# Side-chain replacements in a minibinder against an NAD(P)H-dependent oxidoreductase

The target was an NAD(P)H-dependent oxidoreductase from Ignavibacteria, or possibly one domain of it.

Target sequence: MNIVVVSGSPRPQRTSHQVALEVYNRLNNMENVSVTLLDVKEADFPNLDYVYKKNPSVSDEMKKFSETIAASDGIIIVSPEYNGSFSGALKNAIDYFYGEFSKKVIGVVSVSTGKMGGIRAVMDLQKLILALGAFPLPKYLTTPEVQNLFSNGLLVDDRYGKQMEVFINEFLWLTEAVKNQKEKSLYNIAV

Starting binder sequence: MKMYYRIIAPVLMAGGRLKVTLYIVLEAPKKKIEKYAKELEKKYGKVKVELEDMEPNKVWVEISAPIEDKKEGLAEMRKLLEKIEKEIS

The predicted pose of the binder on its target:
């Protein structure tokens, strides 16, 4: 299975990125899972406009991102909660794509320094996922008080670690089911 | 001393290109790490280093380089990690 993990924070000092790296690491240690990190800080999507889309060199760059997303079997979005929602950089990145999300399983991990763990970002992302024609994983993961969960870049909270394990297992189960159905449909058509 | 590190490959970057990133926590004064980072970028022209403070003598370091292949990128970054361990420890 090909999974894309999206790190949704553009900021330099970003504890939500440590959560994305932990999700990546757990997936990368699994057999039969290939994982790619899409870091919105490093991807550096310009603000979307009409002039940008008509530039031939930019169109080629977006094609590579589009191909990577389209080839993925599932996506995990890790986003901080900014101003009661997910990050603007993440929204801008998503808006570059249209059909690549259709019928794709998308899991959401929210991150906050607060006690609610970014639940408002989850709610907004689930709405966006549905609007894209994708399958939101019903099991989401909130990350309350993220500043207390990591030491030296490593997750040290066992309870959160178990919650992340459950989230990843639910994600992979649904992603495999949808992947199998898509392969079944392609086989019946392409021959 | 053992250093905490993670190597991520591939990371999708600007232009749809791929890179390998080493995340490492170095235990040394920030000024020493800053000087070392500049030396690494000078010696390895394709390498970029970013730093974030953690504690007075502990720095989060991100070292990245473009790659064409995941396996080759991982191997090159593991070699760099070994040099850092020798030079900083």
């Amino acid at each position: 299975m090909n999974i894309v993990v999206v790190s949704g924070s553009p900021r330099p000092q970003r504890t939500s990125h440590q959560v994305a790296l932990e999700v990546y690491n757990r997936l990368n240690n699994m057999e039969n899972v290939s994982v790619t990190l899409l870091d919105v800080k490093e991807a550096d999507f310009p603000n979307l406009d009409y002039v940008y889309k008509k530039n031939p060199s930019v169109s080629d760059e977006m094609k590579k991102f589009s191909e990577t997303i389209a080839a993925s079997d599932g996506i995990i979005i890790v986003s901080p909660e900014y101003n009661g929602s997910f990050s603007g950089a993440l929204k801008n990145a998503i808006d570059y794509f249209y059909g690549e999300f259709s019928k794709k399983v998308i899991g959401v991990v929210s991150v906050s320094t607060g006690k609610m763990g970014g639940i408002r970002a989850v709610m907004d992302l689930q709405k966006l996922i549905l609007a894209l024609g994708a399958f939101p994983l019903p099991k989401y993961l909130t990350t309350p008080e993220v500043q207390n969960l990591f030491s030296n870049g490593l997750l040290v909270d066992d309870r959160y670690g178990k919650q992340m394990e459950v989230f990843i297992n639910e994600f992979l189960w649904l992603t495999e089911a949808v992947k199998n159905q898509k392969e079944k449909s392609l086989y019946n058509i392409a021959v | 001393m053992k250093m905490y590190y993670r190597i991520i490959a591939p990371v999708l970057m600007a232009g749809g290109r791929l890179k390998v990133t080493l995340y490492i926590v170095l235990e040394a004064p920030k000024k020493k790490i800053e000087k070392y980072a500049k030396e690494l970028e000078k010696k390895y022209g394709k390498v970029k280093v970013e730093l974030e403070d953690m504690e007075p003598n502990k720095v989060w370091v991100e070292i990245s380089a473009p790659i064409e292949d995941k396996k080759e990128g991982l191997a090159e970054m593991r070699k760099l990690l070994e040099k850092i361990e020798k030079e900083i420890s």

All structures and changes in binding described here were predicted by computation rather than measured.

## Around target N152, H17 and E42

Trial 1 made the replacement K58H in binder strand 4, and it ranked about level with the parent, the best design so far. Lysine had hydrogen-bonded to N152 in a target loop, whereas histidine simply rested against it, so that bond probably contributed little. K58 stayed.

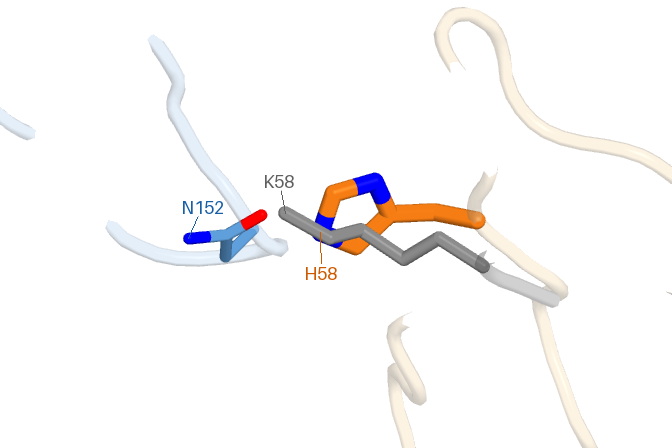
K58H beside target N152, with the old side chain in gray, the new one in orange and the target in blue. Throughout, dashed lines are the polar contacts of just the one model drawn; the discussion ignores those that don't recur across predictions.

Y23F, in strand 2, came out far behind in the prediction in trial 2 and was dropped. The tyrosine had lain against target H17 and L21 and hydrogen-bonded to H17. Phenylalanine lacks only the hydroxyl, which suggests that this group mattered, but the variant could not be placed reliably on the target, leaving its contacts unknown.

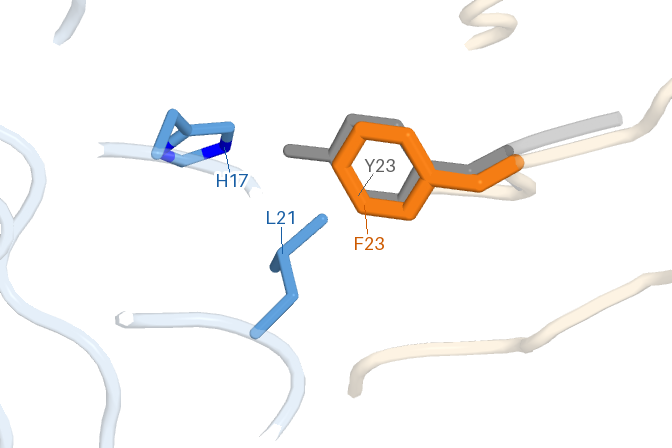
Y23F with target H17 and L21.

In trial 3, K19N in strand 2 gave a far better predicted binder, which became the parent. Lysine had formed a salt bridge with target E42, while asparagine kept no consistent contact. Along binder strand 1, Y5 gained contact with target G153 and L154, and I7 with target Y24. Binder Y4 left target L154, and binder R6 lost its packing against target E22 and its hydrogen bond to the target L21 backbone. The benefit may have come from strand 1 settling differently, which would have outweighed the lost salt bridge.

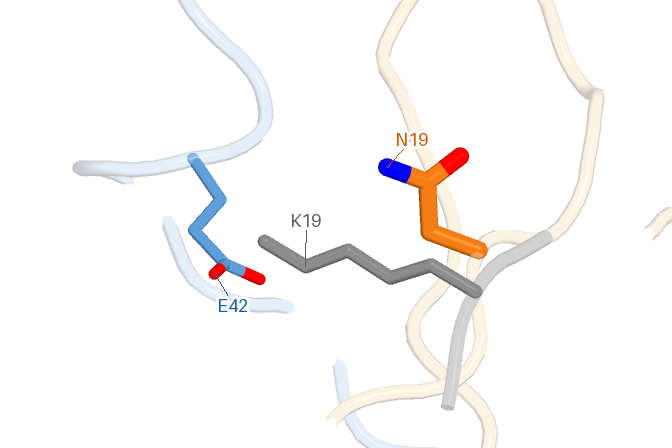
K19N with target E42.

## The L21 and Y24 helix and the patch around F65

Trial 4 put I8W into strand 1, and the design ranked far worse than the new parent. Isoleucine 8 of that parent had hydrogen-bonded to target Y24 through its backbone. With tryptophan, no dependable arrangement of the complex emerged. The bulky ring may have kept the strand from lying along the target helix.

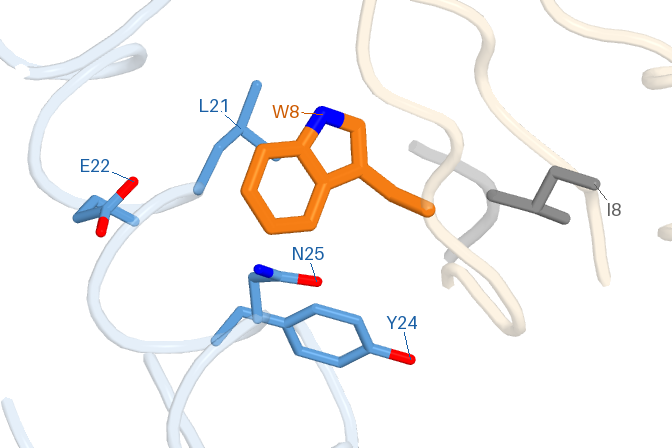
I8W with target L21, E22, Y24 and N25.

The predicted effect of G16D, in strand 2, was strongly negative in trial 5. Glycine had only grazed target E61, K64 and F65, and aspartate made no lasting contact. A negative charge near target E61 may have been unfavorable, or the binder may have needed glycine's backbone freedom next to its loop.

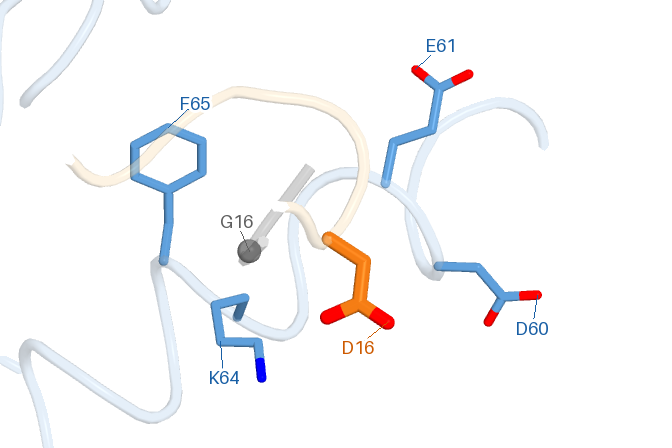
G16D with target D60, E61, K64 and F65.

Y5F, the strand 1 replacement in trial 6, ranked better and was carried forward. Tyrosine had touched target L21, G153 and L154, and phenylalanine kept G153 and L154. Binder I7 took up contact with target L21, while binder A14 lost contact with target A43. A ring without a hydroxyl plausibly suited this largely nonpolar patch better.

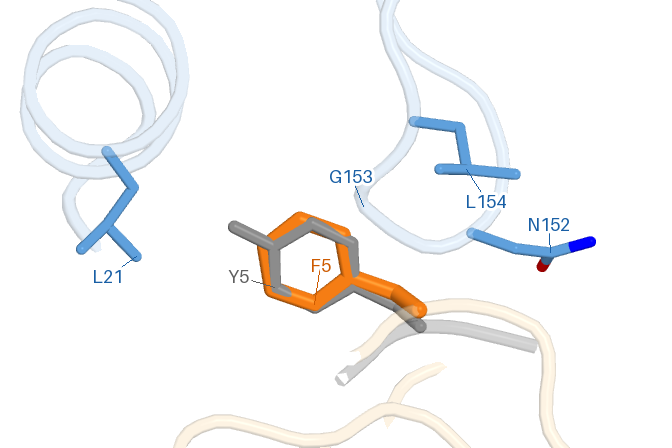
Y5F with target L21, N152, G153 and L154.

Trial 7 tested A9I, further along strand 1, and produced a far poorer predicted binder. Alanine had sat against target Y24, and isoleucine reached target L21 and L37 as well. However, binder I7 lost target L21 and Y24, and the backbone of binder I8 lost its hydrogen bond to Y24. The larger side chain seems to have gained its contacts by displacing its neighbors. Binder Y23 recovered its hydrogen bond to target H17, absent in the parent, but this did not rescue the design.

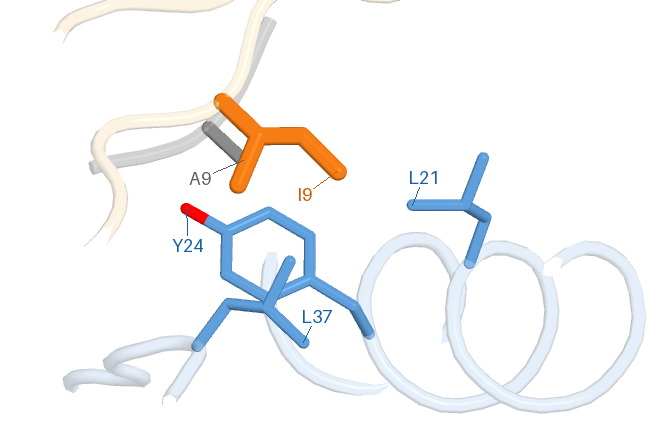
A9I with target L21, Y24 and L37.

## The target loops and the E42 region

In trial 8, E52D in strand 3 left the ranking essentially unchanged and was not kept. Glutamate had skimmed target P12 and Q13, and the shorter aspartate settled against P12. With the charge preserved, side-chain length appeared to matter little.

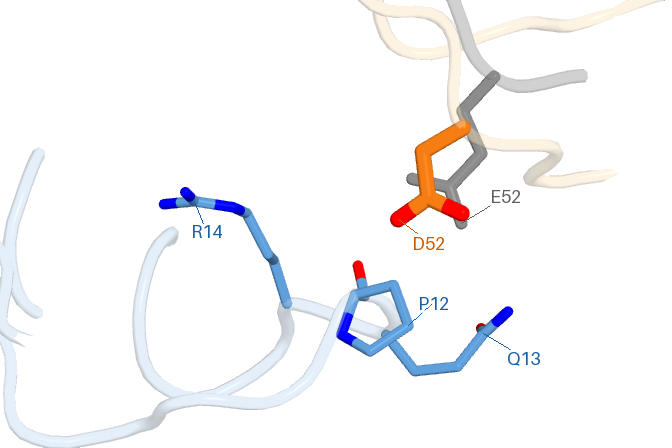
E52D with target P12, Q13 and R14.

M13L, in strand 1, was about neutral in the prediction in trial 9, so methionine stayed. Both side chains lay against target E42. Binder V11 also came to touch E42, and binder N19 and T21 formed hydrogen bonds to it, while the like-charged binder E50 was no longer close by. Binder L12 lost contact with target L38. The richer network around E42 brought no evident net benefit.

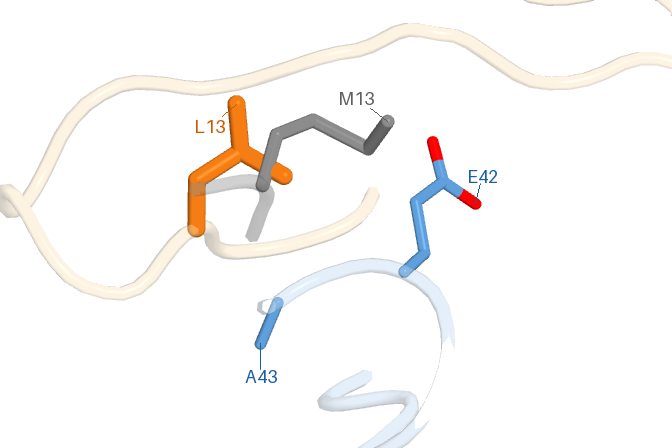
M13L with target E42 and A43.

Trial 10 introduced M54Q in strand 3, which ranked alongside the parent and did not replace it. Methionine had leaned on target N152, whereas glutamine only brushed target Q18. The methionine contact was apparently dispensable.

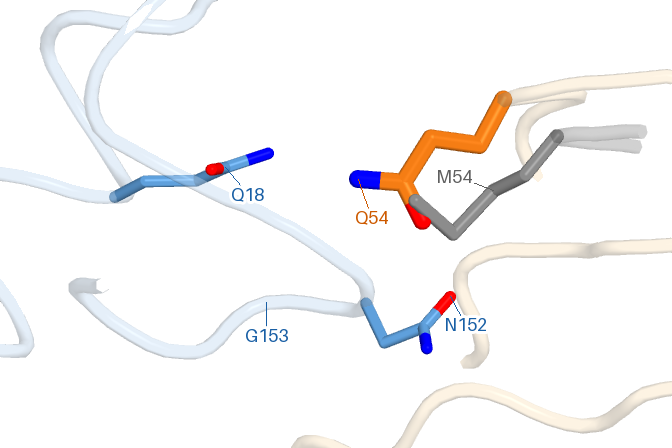
M54Q with target Q18, N152 and G153.

With Y4E in strand 1, trial 11 came out behind in the prediction. Glutamate touched target N152 as tyrosine had, but binder V25 lost N152 and binder L12 lost target L38. Exchanging an aromatic ring for a charge may have been costly beside this target loop or within the binder's own sheet.

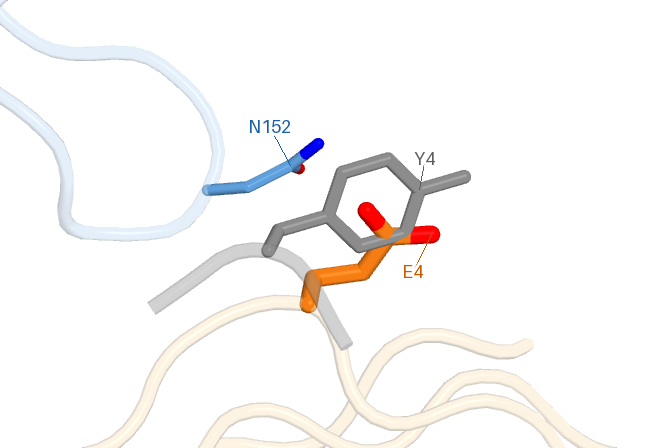
Y4E with target N152.

Trial 12 tried Y4L, which ranked about the same as the parent and was not adopted. Leucine also retained the contact with target N152, and binder V25 again lost its own. That loss was therefore unlikely to explain the glutamate result by itself. An uncharged, fairly large side chain seemed sufficient, with or without a ring.

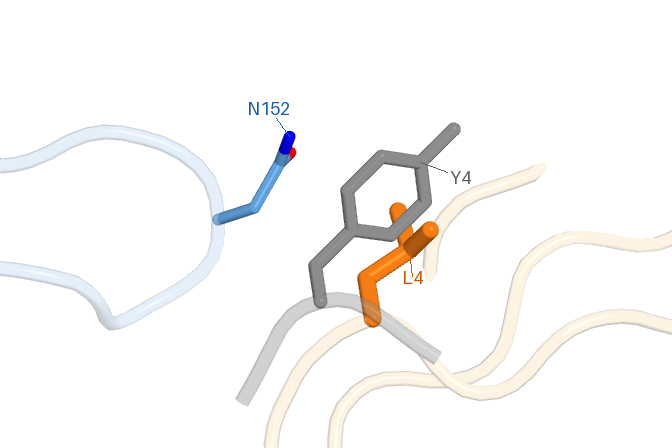
Y4L with target N152.

## The target strand at T36 and the flanking sites

L18A, in strand 2, ranked worse in trial 13. Leucine had made only glancing contact with target T36, and alanine had no stable contact. So small a difference hardly explains the result, though leucine may have supported the binder's own fold.

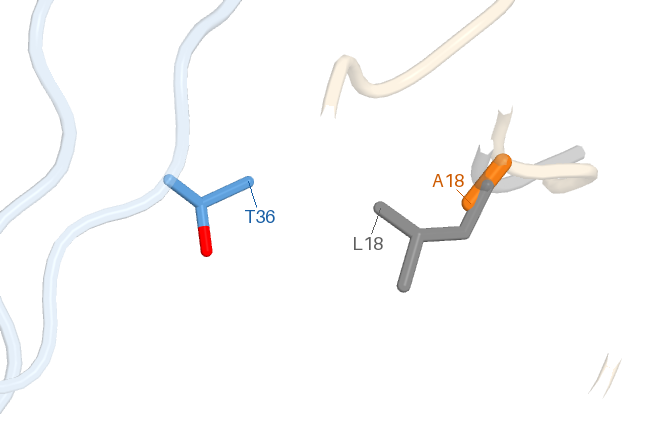
L18A with target T36.

In trial 14, K58M had no appreciable predicted effect, and lysine was retained. Methionine preserved the packing against target N152 but gave up the hydrogen bond. As with histidine, simple contact appeared to be enough.

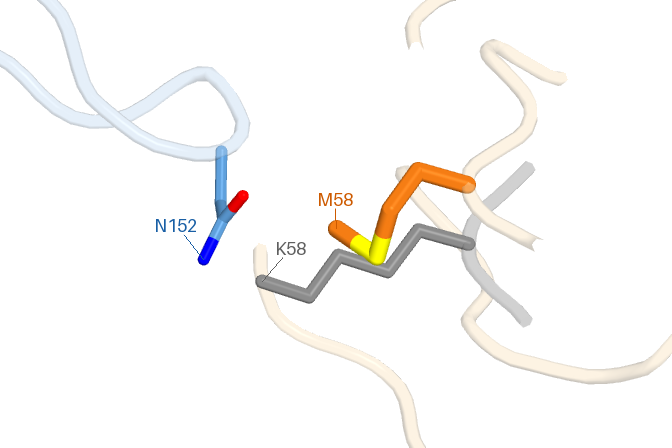
K58M with target N152.

Trial 15 placed G15V in the loop between binder strands 1 and 2, giving a poorer predicted binder. Glycine had been in faint contact with target E61, K64 and F65, while valine pressed against E61. Binder A14 gained target F45, binder Y23 gained target L37, and binder E50 was no longer near target E42, but binder L12 lost target L38. A branched residue may have strained a turn that glycine made easily.

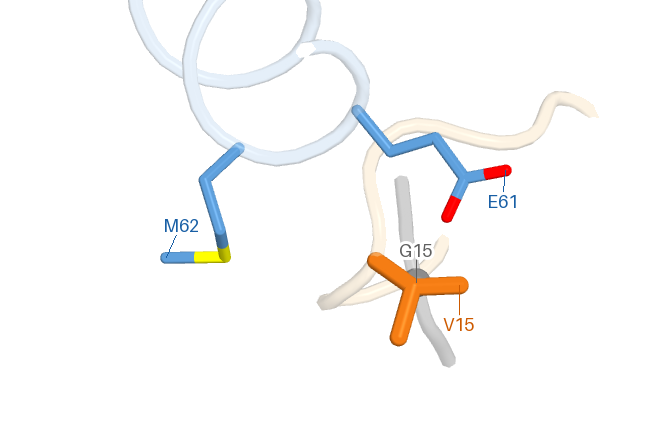
G15V with target E61 and M62.

For P10V in strand 1, tested in trial 16, the predicted effect was positive, and the variant became the parent. Proline had rested on target Y24 and paired backbone to backbone with target L37. Valine kept that pairing and hydrogen-bonded to Y24 through its own backbone, while binder I7 and I8 gave up their contacts with Y24. Unlike proline, valine has a backbone NH and favors strands, and either property could account for the gain.

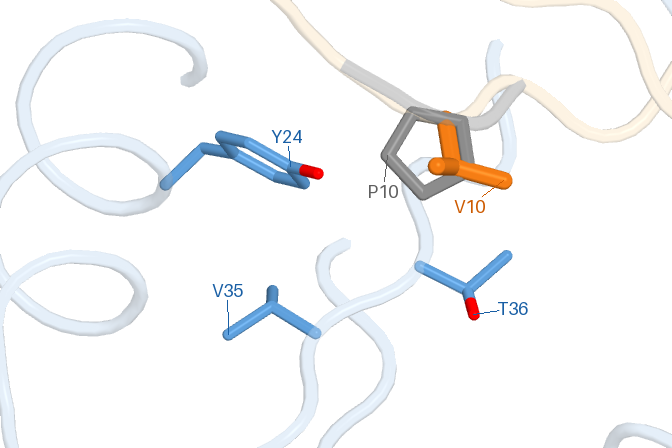
P10V with target Y24, V35 and T36.

Trial 17 made the replacement Y4R, which ranked worse than this parent. Arginine lay against target N152 just as tyrosine had, so the contacts offered no explanation. Since both glutamate and arginine fell behind while leucine held level, charge of either sign seemed unwelcome here.

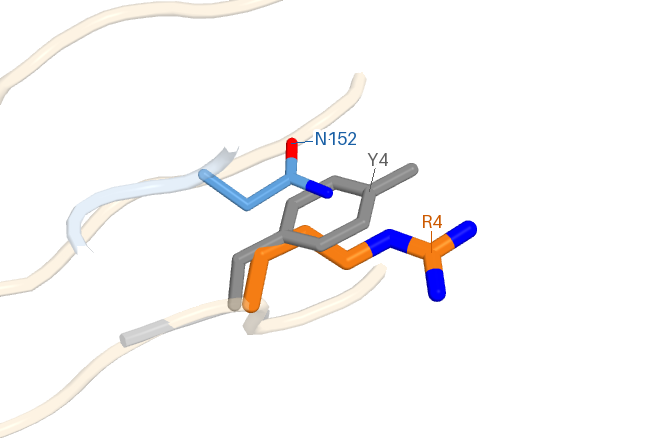
Y4R with target N152.

## The interface as a whole

The best design came from trial 16 and carried Y5F, P10V and K19N. It ranked far better than the start, and its interface was predicted with confidence.

Final binder sequence: MKMYFRIIAVVLMAGGRLNVTLYIVLEAPKKKIEKYAKELEKKYGKVKVELEDMEPNKVWVEISAPIEDKKEGLAEMRKLLEKIEKEIS

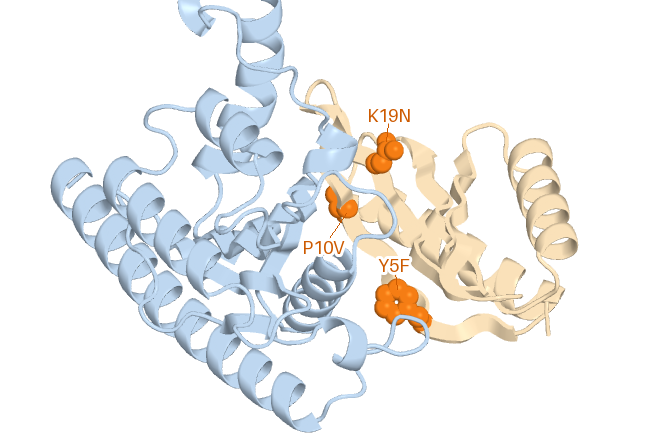
The final complex, with the target in pale blue, the binder in pale orange and the side chains that differ from the start as orange spheres.

The predictions favored an interface carried by binder strand 1. Its V10 and L12 paired with the backbone of target L37, and its A14 with that of target E42. Nonpolar binder side chains lined the strand: F5 met target G153 and L154, I7 met target L21 and N25, A9 met target Y24, and L12 met target L38, F65 and T68. Binder Y23 and W60 also covered target L21.

Among the binder residues tried, the predictions preferred phenylalanine at position 5, a small side chain at 9, valine over proline at 10, asparagine over lysine at 19 and an uncharged residue at 4. Positions 13, 52, 54 and 58 tolerated the replacements tested. The changes to avoid were added bulk at 8 or 9, charge at 4, valine or aspartate in place of G15 or G16 respectively, shortening of L18 and, at least in the starting design, removal of the Y23 hydroxyl.